# Tuning a nanobody against a Sphingomonas aspartate carbamoyltransferase

The target was aspartate carbamoyltransferase from Sphingomonas sp. 28-62-11.

Target sequence: MGFDLDRTLHTFAPKRDGGVLTVTSRDGDARQVESVRGHLEYQAKAFSGGDWANPVQIHGADMPGLAELMAARGKLTVTYRPIARGGKITFVTANTKINAALHQWFEAQNSDHGKHAGH

Starting nanobody, numbered sequentially like the target: EVQLVESGGGLVQPGGSLRLSCAASGRTFSTYAMGWFRQAPGKGRELVASINWRGGNTYYPDSVEGRFTISRDNAKRMVYLQMNSLRAEDTAVYYCAAPSGRYSFFPFQYWGQGTQVTVSS

A model of the two together, with the target as the first chain:
């Protein structure tokens, strides 16, 4: 089961050699926190194994950065860690092209503001 | 925000066909990928088809590949699931769903009420 994204705070922060994604519950609701962590852990495990099928299944190949990330097998490290009220995924790569693709993907995620267009 | 309403479920014999429809309302339908999920008794929700916002990319798991076809009509704000060669294992509540945004990797945010499909001899 998913979680209510409207009740979360999330950031996609690019770094010199990768990036960091965090998702936390705004209200600390235990069921929301558990759902956030489950999703992030599942996705980090998939990405760590080179499996980007979930984004491809949903959005197709035209998602920014995705083609390079799918081809990044063995050159991108993805780890999950629980944090207060949520979870964190850390991406690490020494490969310049993969890092650029990750940042494009992060930018696409950050620019996706449909529910909060009035902010 | 988008509101989704499924229709077209019912009772059908094995080997039969059924077409599900999903009517969407809201400002951002044409920028959303769309999906069909199903939930069989005692199981979790399973993605059975997805389609990108342009309609050019589709996905199906092995369990329905070749039998199910997702399509969309952005002018009518409709998403369809054509289900052919139905089997008893396809019995489930079918849900239309949309993600939170155009590129969001988060779980699908918006869900319809579901429509029951029962495949029984």
């Amino acid at each position: 089961m998913g979680f209510d994204l409207d009740r979360t705070l999330h950031t996609f922060a690019p770094k010199r050699d990768g990036g960091v994604l965090t998702v936390t519950s705004r209200d600390g609701d235990a069921r929301q926190v558990e759902s956030v962590r489950g999703h992030l852990e599942y996705q980090a495990k998939a990405f760590s194994g080179g499996d980007w099928a979930n984004p491809v299944q949903i959005h197709g190949a035209d998602m920014p950065g995705l083609a390079e990330l799918m081809a990044a097998r063995g050159k991108l490290t993805v780890t999950y860690r629980p944090i207060a009220r949520g979870g964190k995924i850390t991406f690490v790569t020494a490969n310049t092209k993969i890092n650029a693709a990750l940042h494009q993907w992060f930018e696409a995620q950050n620019s996706d503001h449909g529910k909060h267009a009035g902010h | 925000e988008v509101q989704l309403v499924e229709s077209g479920g019912g009772l059908v014999q094995p080997g039969g066909s059924l077409r599900l429809s999903c009517a969407a309302s809201g400002r951002t339908f044409s920028t959303y990928a769309m999906g069909w999920f199903r939930q069989a008794p005692g199981k979790g929700r399973e993605l059975v088809a997805s389609i990108n916002w342009r309609g050019g990319n589709t996905y199906y798991p092995d369990s329905v590949e070749g039998r199910f076809t997702i399509s969309r009509d952005n002018a009518k704000r409709m998403v369809y699931l054509q289900m052919n060669s139905l089997r008893a294992e396809d019995t489930a509540v079918y849900y239309c769903a949309a993600p939170s945004g155009r590129y969001s990797f988060f779980p699908f945010q918006y869900w319809g009420q579901g429509t029951q499909v029962t495949v029984s001899s």

All structures and binding outcomes here are computed predictions, with no experiment behind them.

## CDR3 and the neighbouring CDR2

Predicted binding of the target after the binder substitutions G101A+F105L deteriorated. G101 had only grazed target H59 and D112, whereas F105 had nestled among target F12, L21, Q43, F47 and W105. Leucine is smaller than phenylalanine and alanine restricts the backbone more than glycine, so either change could have mattered. The mutant could not be placed reliably, and the starting nanobody remained the working design.

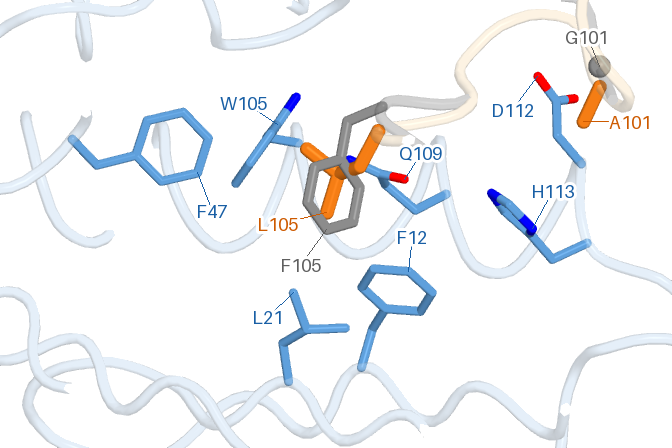
G101A+F105L near target F12, L21, F47, W105 and D112, with old side chains in gray, new ones in orange and target residues in blue. Here and below, any dashes link polar atoms that lie close in one sampled model; the text follows the consensus of the predictions, so the two can differ.

When introduced into the binder, R54N+Y103W improved predicted binding. In CDR2, R54 gave up a salt bridge to target D62, and N54 found no lasting partner. In CDR3, W103 retained the tyrosine's packing against target M63, P64 and A108 and its backbone hydrogen bonds to target Q109 and D112, while adding packing against H59, D62 and D112. The broader ring may have outweighed the lost charge pair, although neither substitution was tested alone. Both entered the working design.

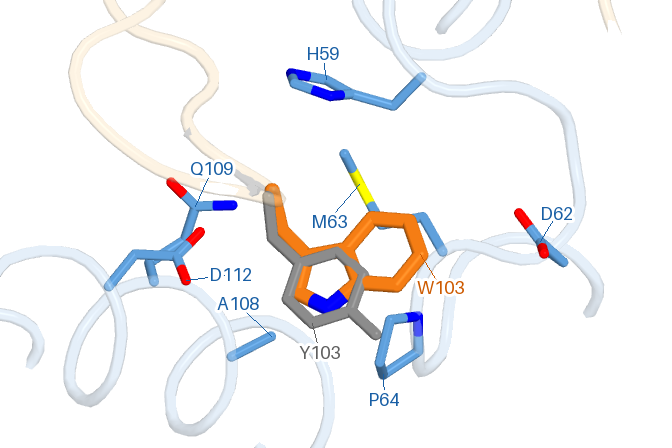
Y103W beside target H59, D62, M63, P64 and A108.

Applied to the working design, Y59Q+W103F was predicted to disfavor binding. The binder's new glutamine still lay against target Q57 and also reached V56, but the smaller ring at 103 lost target H59. Nearby, binder N52 traded packing on target H59 for a hydrogen bond to D62, and binder N57 lost its hold on target V56 and G60. Thinner coverage of this stretch may explain the decline, and the mutant was dropped.

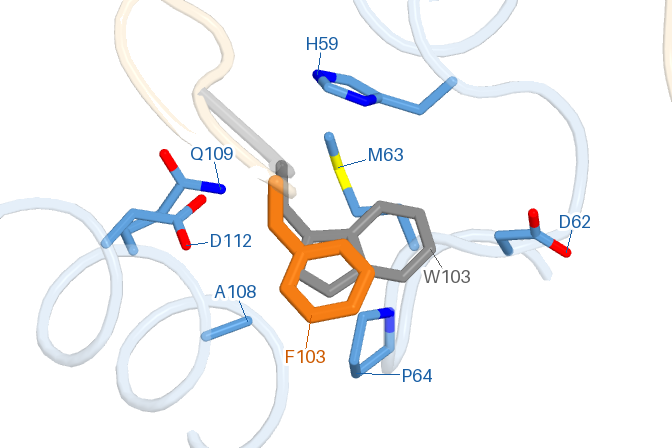
W103F beside target H59, M63, P64 and A108.

## The middle of CDR3 and its supports

Modelled binding after F105L+F106W deteriorated sharply. Binder F105 had occupied the largely nonpolar site by target F12, L21 and W105, while binder F106 had rested against target F3, L5, H10, F12, V23 and H113. Shrinking one side chain while enlarging its neighbour may have spoiled the fit, but no dependable structure emerged to show how. Neither substitution was kept.

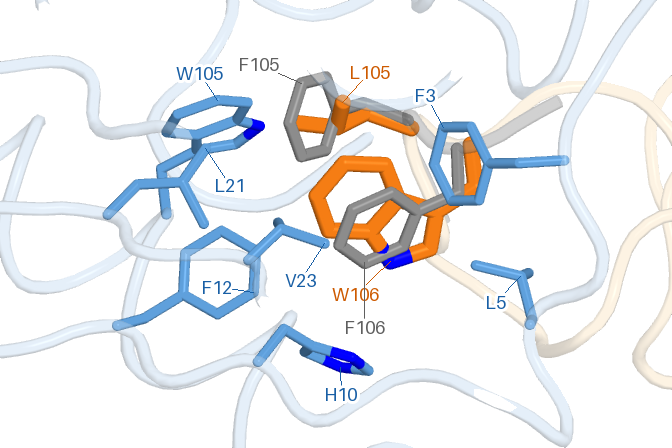
F105L+F106W among target F3, L5, H10, F12, L21, V23 and W105.

Introducing S104H+F105V severely impaired predicted binding. Binder S104 had made backbone hydrogen bonds to target H59 and D112 and had also bonded to H113. Histidine may have been too bulky there, while valine removed most of the nonpolar surface of binder F105 without supplying a polar group. The mutant's position on the target was uncertain, and it was discarded.

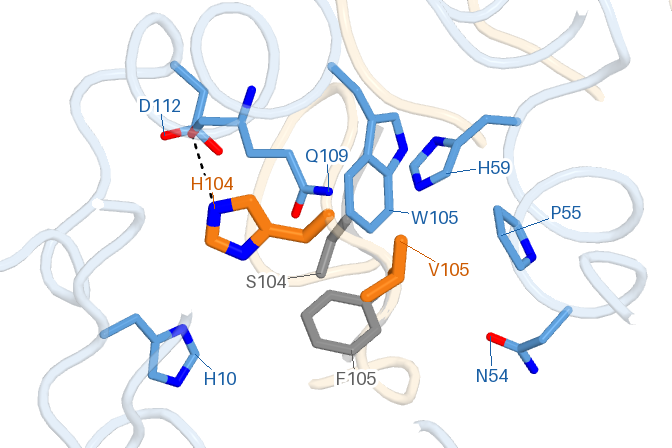
S104H+F105V near target H59, W105, Q109 and D112.

On the same working design, S104P+F108L strongly disfavored binding in the prediction. Proline lacks a backbone NH and restricts loop shape, a plausible problem where the binder's main chain had bonded to target H59 and D112. Leucine also replaced the ring that had leaned on target I58. The model gave no reliable complex, and the pair was set aside.

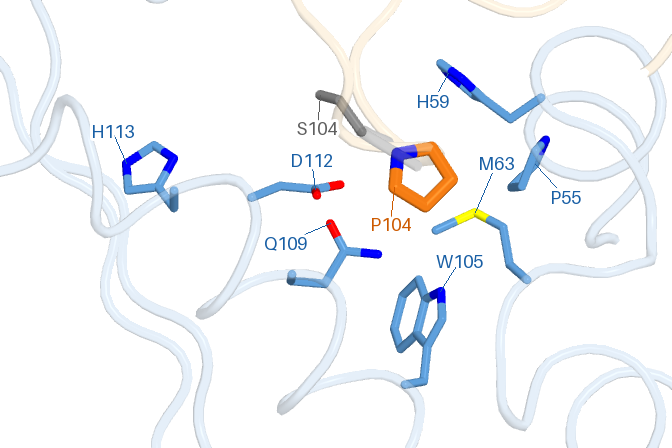
S104P near target H59, Q109, D112 and H113.

Computed binding after P99L+F105T improved greatly. Binder P99 had packed against target H59, whereas L99 merely brushed I58 and H59. T105 relinquished the phenylalanine's contacts with target F12, L21, L40 and F47 but stayed against target W105. Its side chain formed hydrogen bonds with target Q43 and Q109, and its backbone bonded to H39, Q43 and Q109. Binder N57 gained a bond to the target I58 backbone and packing on H59, while binder A33, S50 and N52 lost contacts.

Threonine resembles valine in shape but carries a hydroxyl, suggesting that this site rewarded a small side chain able to pair with the glutamines. Removing the proline might also have let the loop settle differently, so the credit could not be divided. Both substitutions joined the working design.

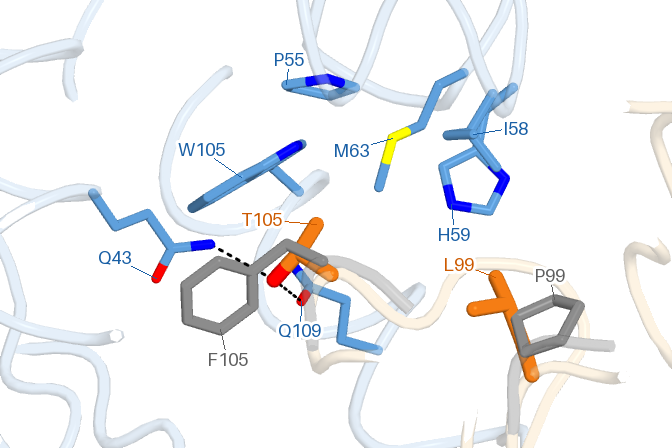
P99L+F105T near target Q43, I58, H59, W105 and Q109.

## Contacts around target H59 and the nonpolar patch

In the updated binder, N57Q+W103Y markedly impaired predicted binding. Binder N57 had hydrogen-bonded to the backbone of target Q57 and I58. Glutamine, one carbon longer, still packed on H59 and G60 but lost those bonds. Tyrosine at 103 gained a backbone bond to target Q109 yet lost H59, as phenylalanine had. Both the amide's reach and the ring's breadth may have mattered, and the mutant was not retained.

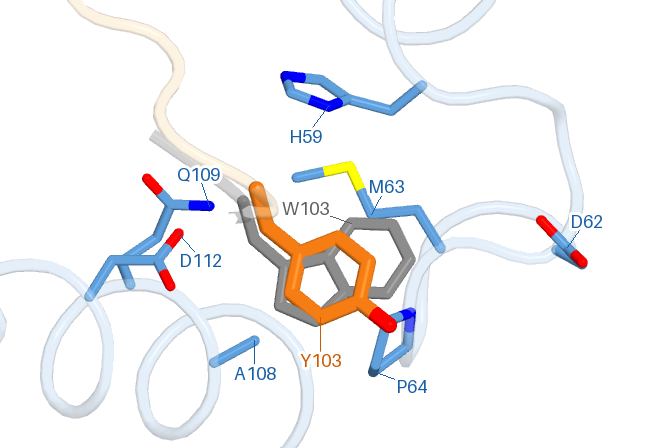
W103Y beside target H59, M63, P64, A108 and Q109.

Applied to the working design, F106N+F108L was expected to disfavor binding heavily. Asparagine put a small polar group where binder F106 had covered target F3, L5, H10, F12 and V23, probably a poor match for that mostly nonpolar patch. The ring against target I58 was removed too. No trustworthy pose resulted, and both phenylalanines stayed.

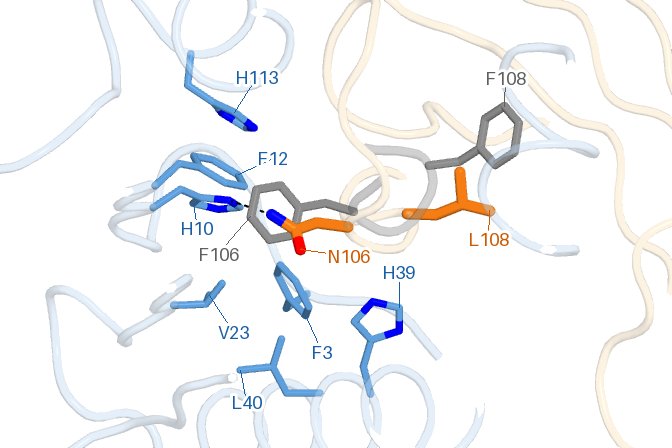
F106N+F108L with target F3, H10, F12 and V23.

Predicted binding after R102A+W103F deteriorated steeply. Binder R102 had bonded to target H59 and D112 through its backbone, which alanine could in principle also do, so those contacts did not explain a need for arginine. Phenylalanine reduced the ring that had spanned target H59, M63, P64 and A108. Without a secure pose the cause stayed unresolved, and the working design was unchanged.

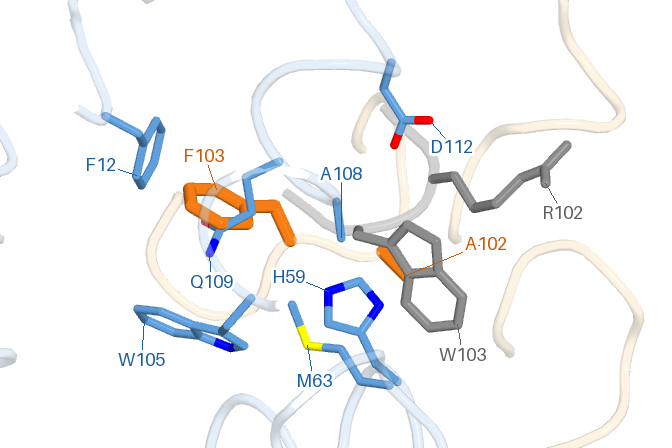
R102A+W103F, overlaid on the earlier design's pose, near target H59, M63, A108 and D112.

## The first half of CDR3 and its surroundings

When introduced into the binder, L99A+G101S impaired modelled binding. Alanine lost the leucine's faint touch on target I58 and H59. Serine gained a hydrogen bond and packing with target D112, and binder S50 regained a bond to the target Q57 backbone. However, binder N57 lost its bond to target I58, and T105 lost its backbone bond to target H39 and side-chain bond to Q43. The local gains apparently came at the expense of more useful contacts, and the mutant was dropped.

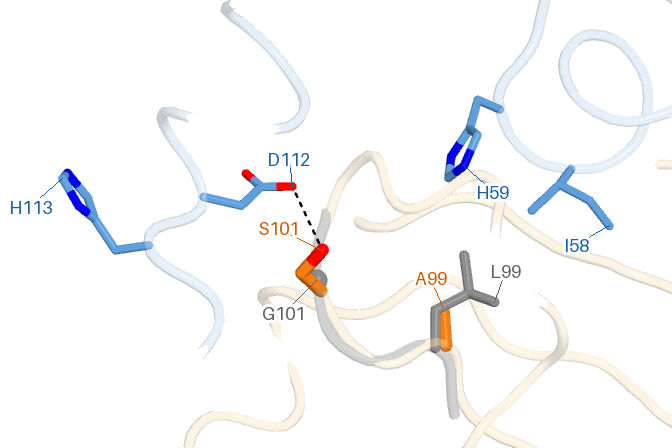
L99A+G101S near target I58, H59 and D112.

On the working design, R102N+F106D strongly disfavored predicted binding. Asparagine shortened and neutralized the binder residue whose backbone had met target H59 and D112. Aspartate put a charge at the position facing target F3, L5, F12 and V23, where shedding water would probably be costly. The complex could not be modelled with confidence, and neither change was adopted.

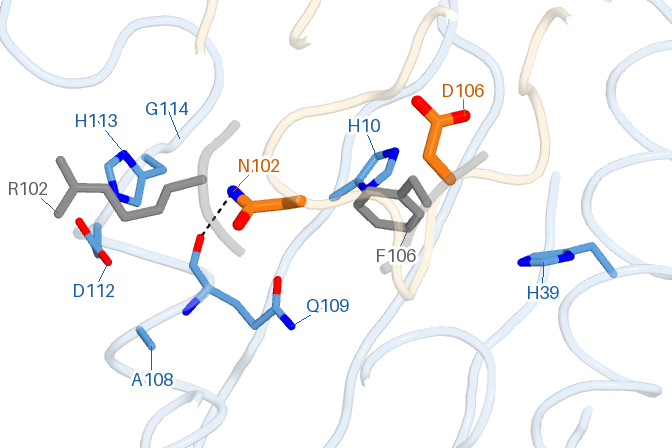
R102N+F106D near target H10, H39, Q109 and D112.

Expected binding after A33V+L99W deteriorated substantially. Binder A33, in CDR1, and L99 had each only skimmed target I58 and H59. Light contact need not mean spare room, and enlarging both may have crowded the loops, though no reliable structure was available to confirm this. The pair was discarded.

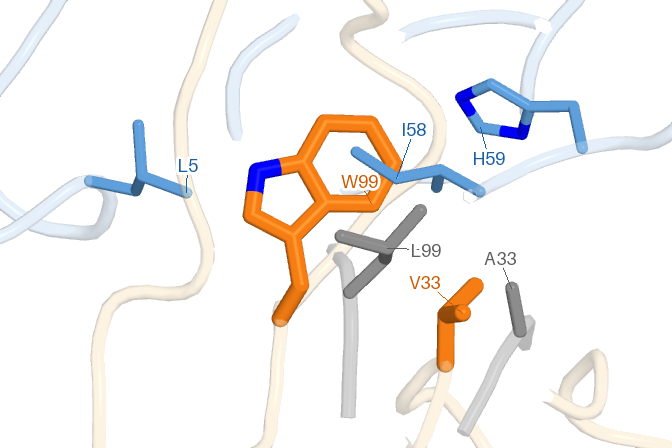
A33V+L99W near target L5, I58 and H59.

Introducing R102Q+S104Y greatly impaired computed binding. Both binder positions had made backbone hydrogen bonds to target H59, and R102 also to D112. Tyrosine, like histidine earlier, may have been too large for this close approach, while glutamine removed a positive charge near the target aspartate. The mutant had no well-defined placement and was not kept.

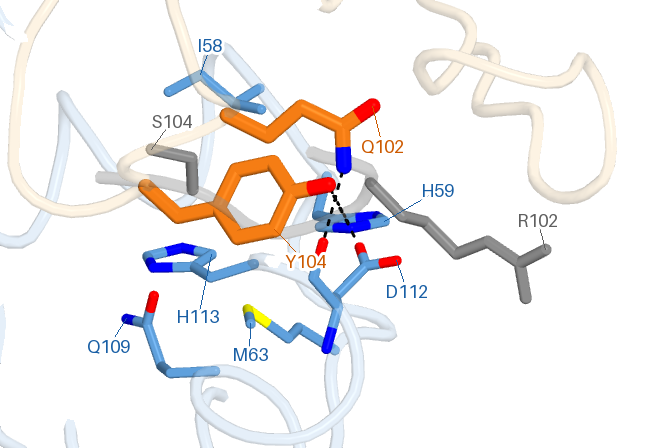
R102Q+S104Y near target H59, M63, Q109 and D112.

Applied to the working design, R102K+W103Q was predicted to disfavor binding severely. Lysine preserved the binder's charge, but glutamine removed the aromatic surface that had lain against target H59, M63, P64 and A108. That loss was a plausible cause, although lysine was never tested separately. The pose was again uncertain, and the mutant was set aside.

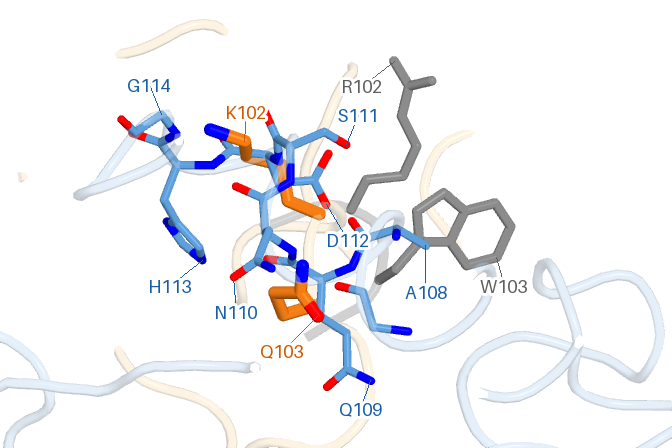
R102K+W103Q, overlaid on the earlier design's pose, near target A108, Q109, D112 and H113.

## CDR2 along target residues 57 to 60

Predicted binding after N57F+Y59V deteriorated sharply. Binder F57 packed on target I58, H59 and G60, but its ring could not reproduce the asparagine's bonds to the target backbone. Binder V59 still touched target Q57, while the more distant T105 lost its bonds to target Q43. Added nonpolar contact seemingly failed to make up for the missing hydrogen bonds, and neither substitution was carried forward.

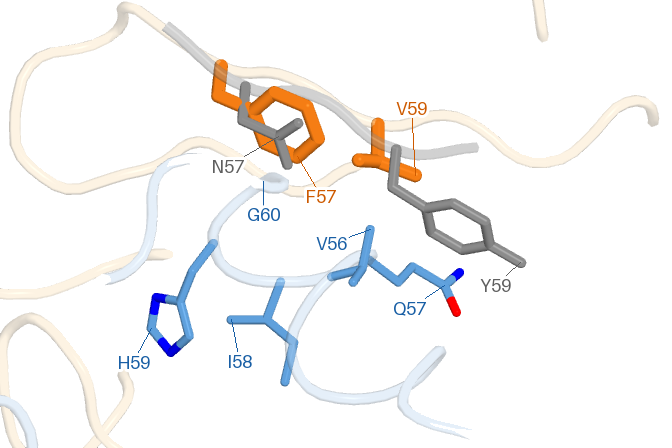
N57F+Y59V along target V56, Q57, I58, H59 and G60.

## What the target wants from a binder

The best design carried R54N+P99L+Y103W+F105T. It was predicted to bind far better than the starting nanobody, with a confidently modelled interface.

Final sequence: EVQLVESGGGLVQPGGSLRLSCAASGRTFSTYAMGWFRQAPGKGRELVASINWNGGNTYYPDSVEGRFTISRDNAKRMVYLQMNSLRAEDTAVYYCAALSGRWSTFPFQYWGQGTQVTVSS

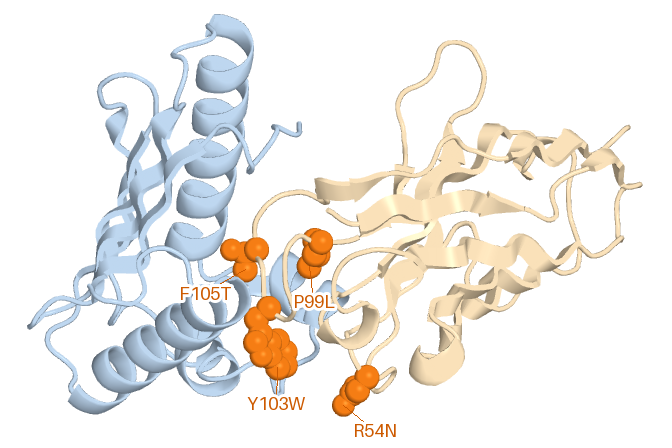
The final complex, with the target in pale blue, the binder in pale orange and side chains that differ from the start as orange spheres.

The predictions favored an interface carried mainly by CDR3, with aromatic rings on either side of a small polar centre. Binder W103 supplied a broad surface against target H59, M63, P64 and A108, and F106 covered the patch around target F3, L5, F12 and V23. Between them, S104 bonded to target H59 through its backbone, and T105, introduced with L99, paired with target Q43 and Q109. Binder R102 added backbone bonds to target H59 and D112.

Further along, binder P107 packed on target G2, F3 and H39, F108 met target I58, and binder Q109 bonded to target D4, L5 and D6. In CDR2, the models favored a short amide at 57 to engage the target backbone, with Y59 resting against target Q57. The salt bridge from binder position 54 appeared dispensable alongside W103.

The predictions disfavored mutants with smaller side chains at binder position 103, rings or proline at 104, leucine or valine at 105, and polar residues or tryptophan at 106. The same held for replacing N57, Y59, G101, R102 or F108, or enlarging 33 and 99 together. Because every substitution was tested with a partner, these preferences remain inferences from pairs.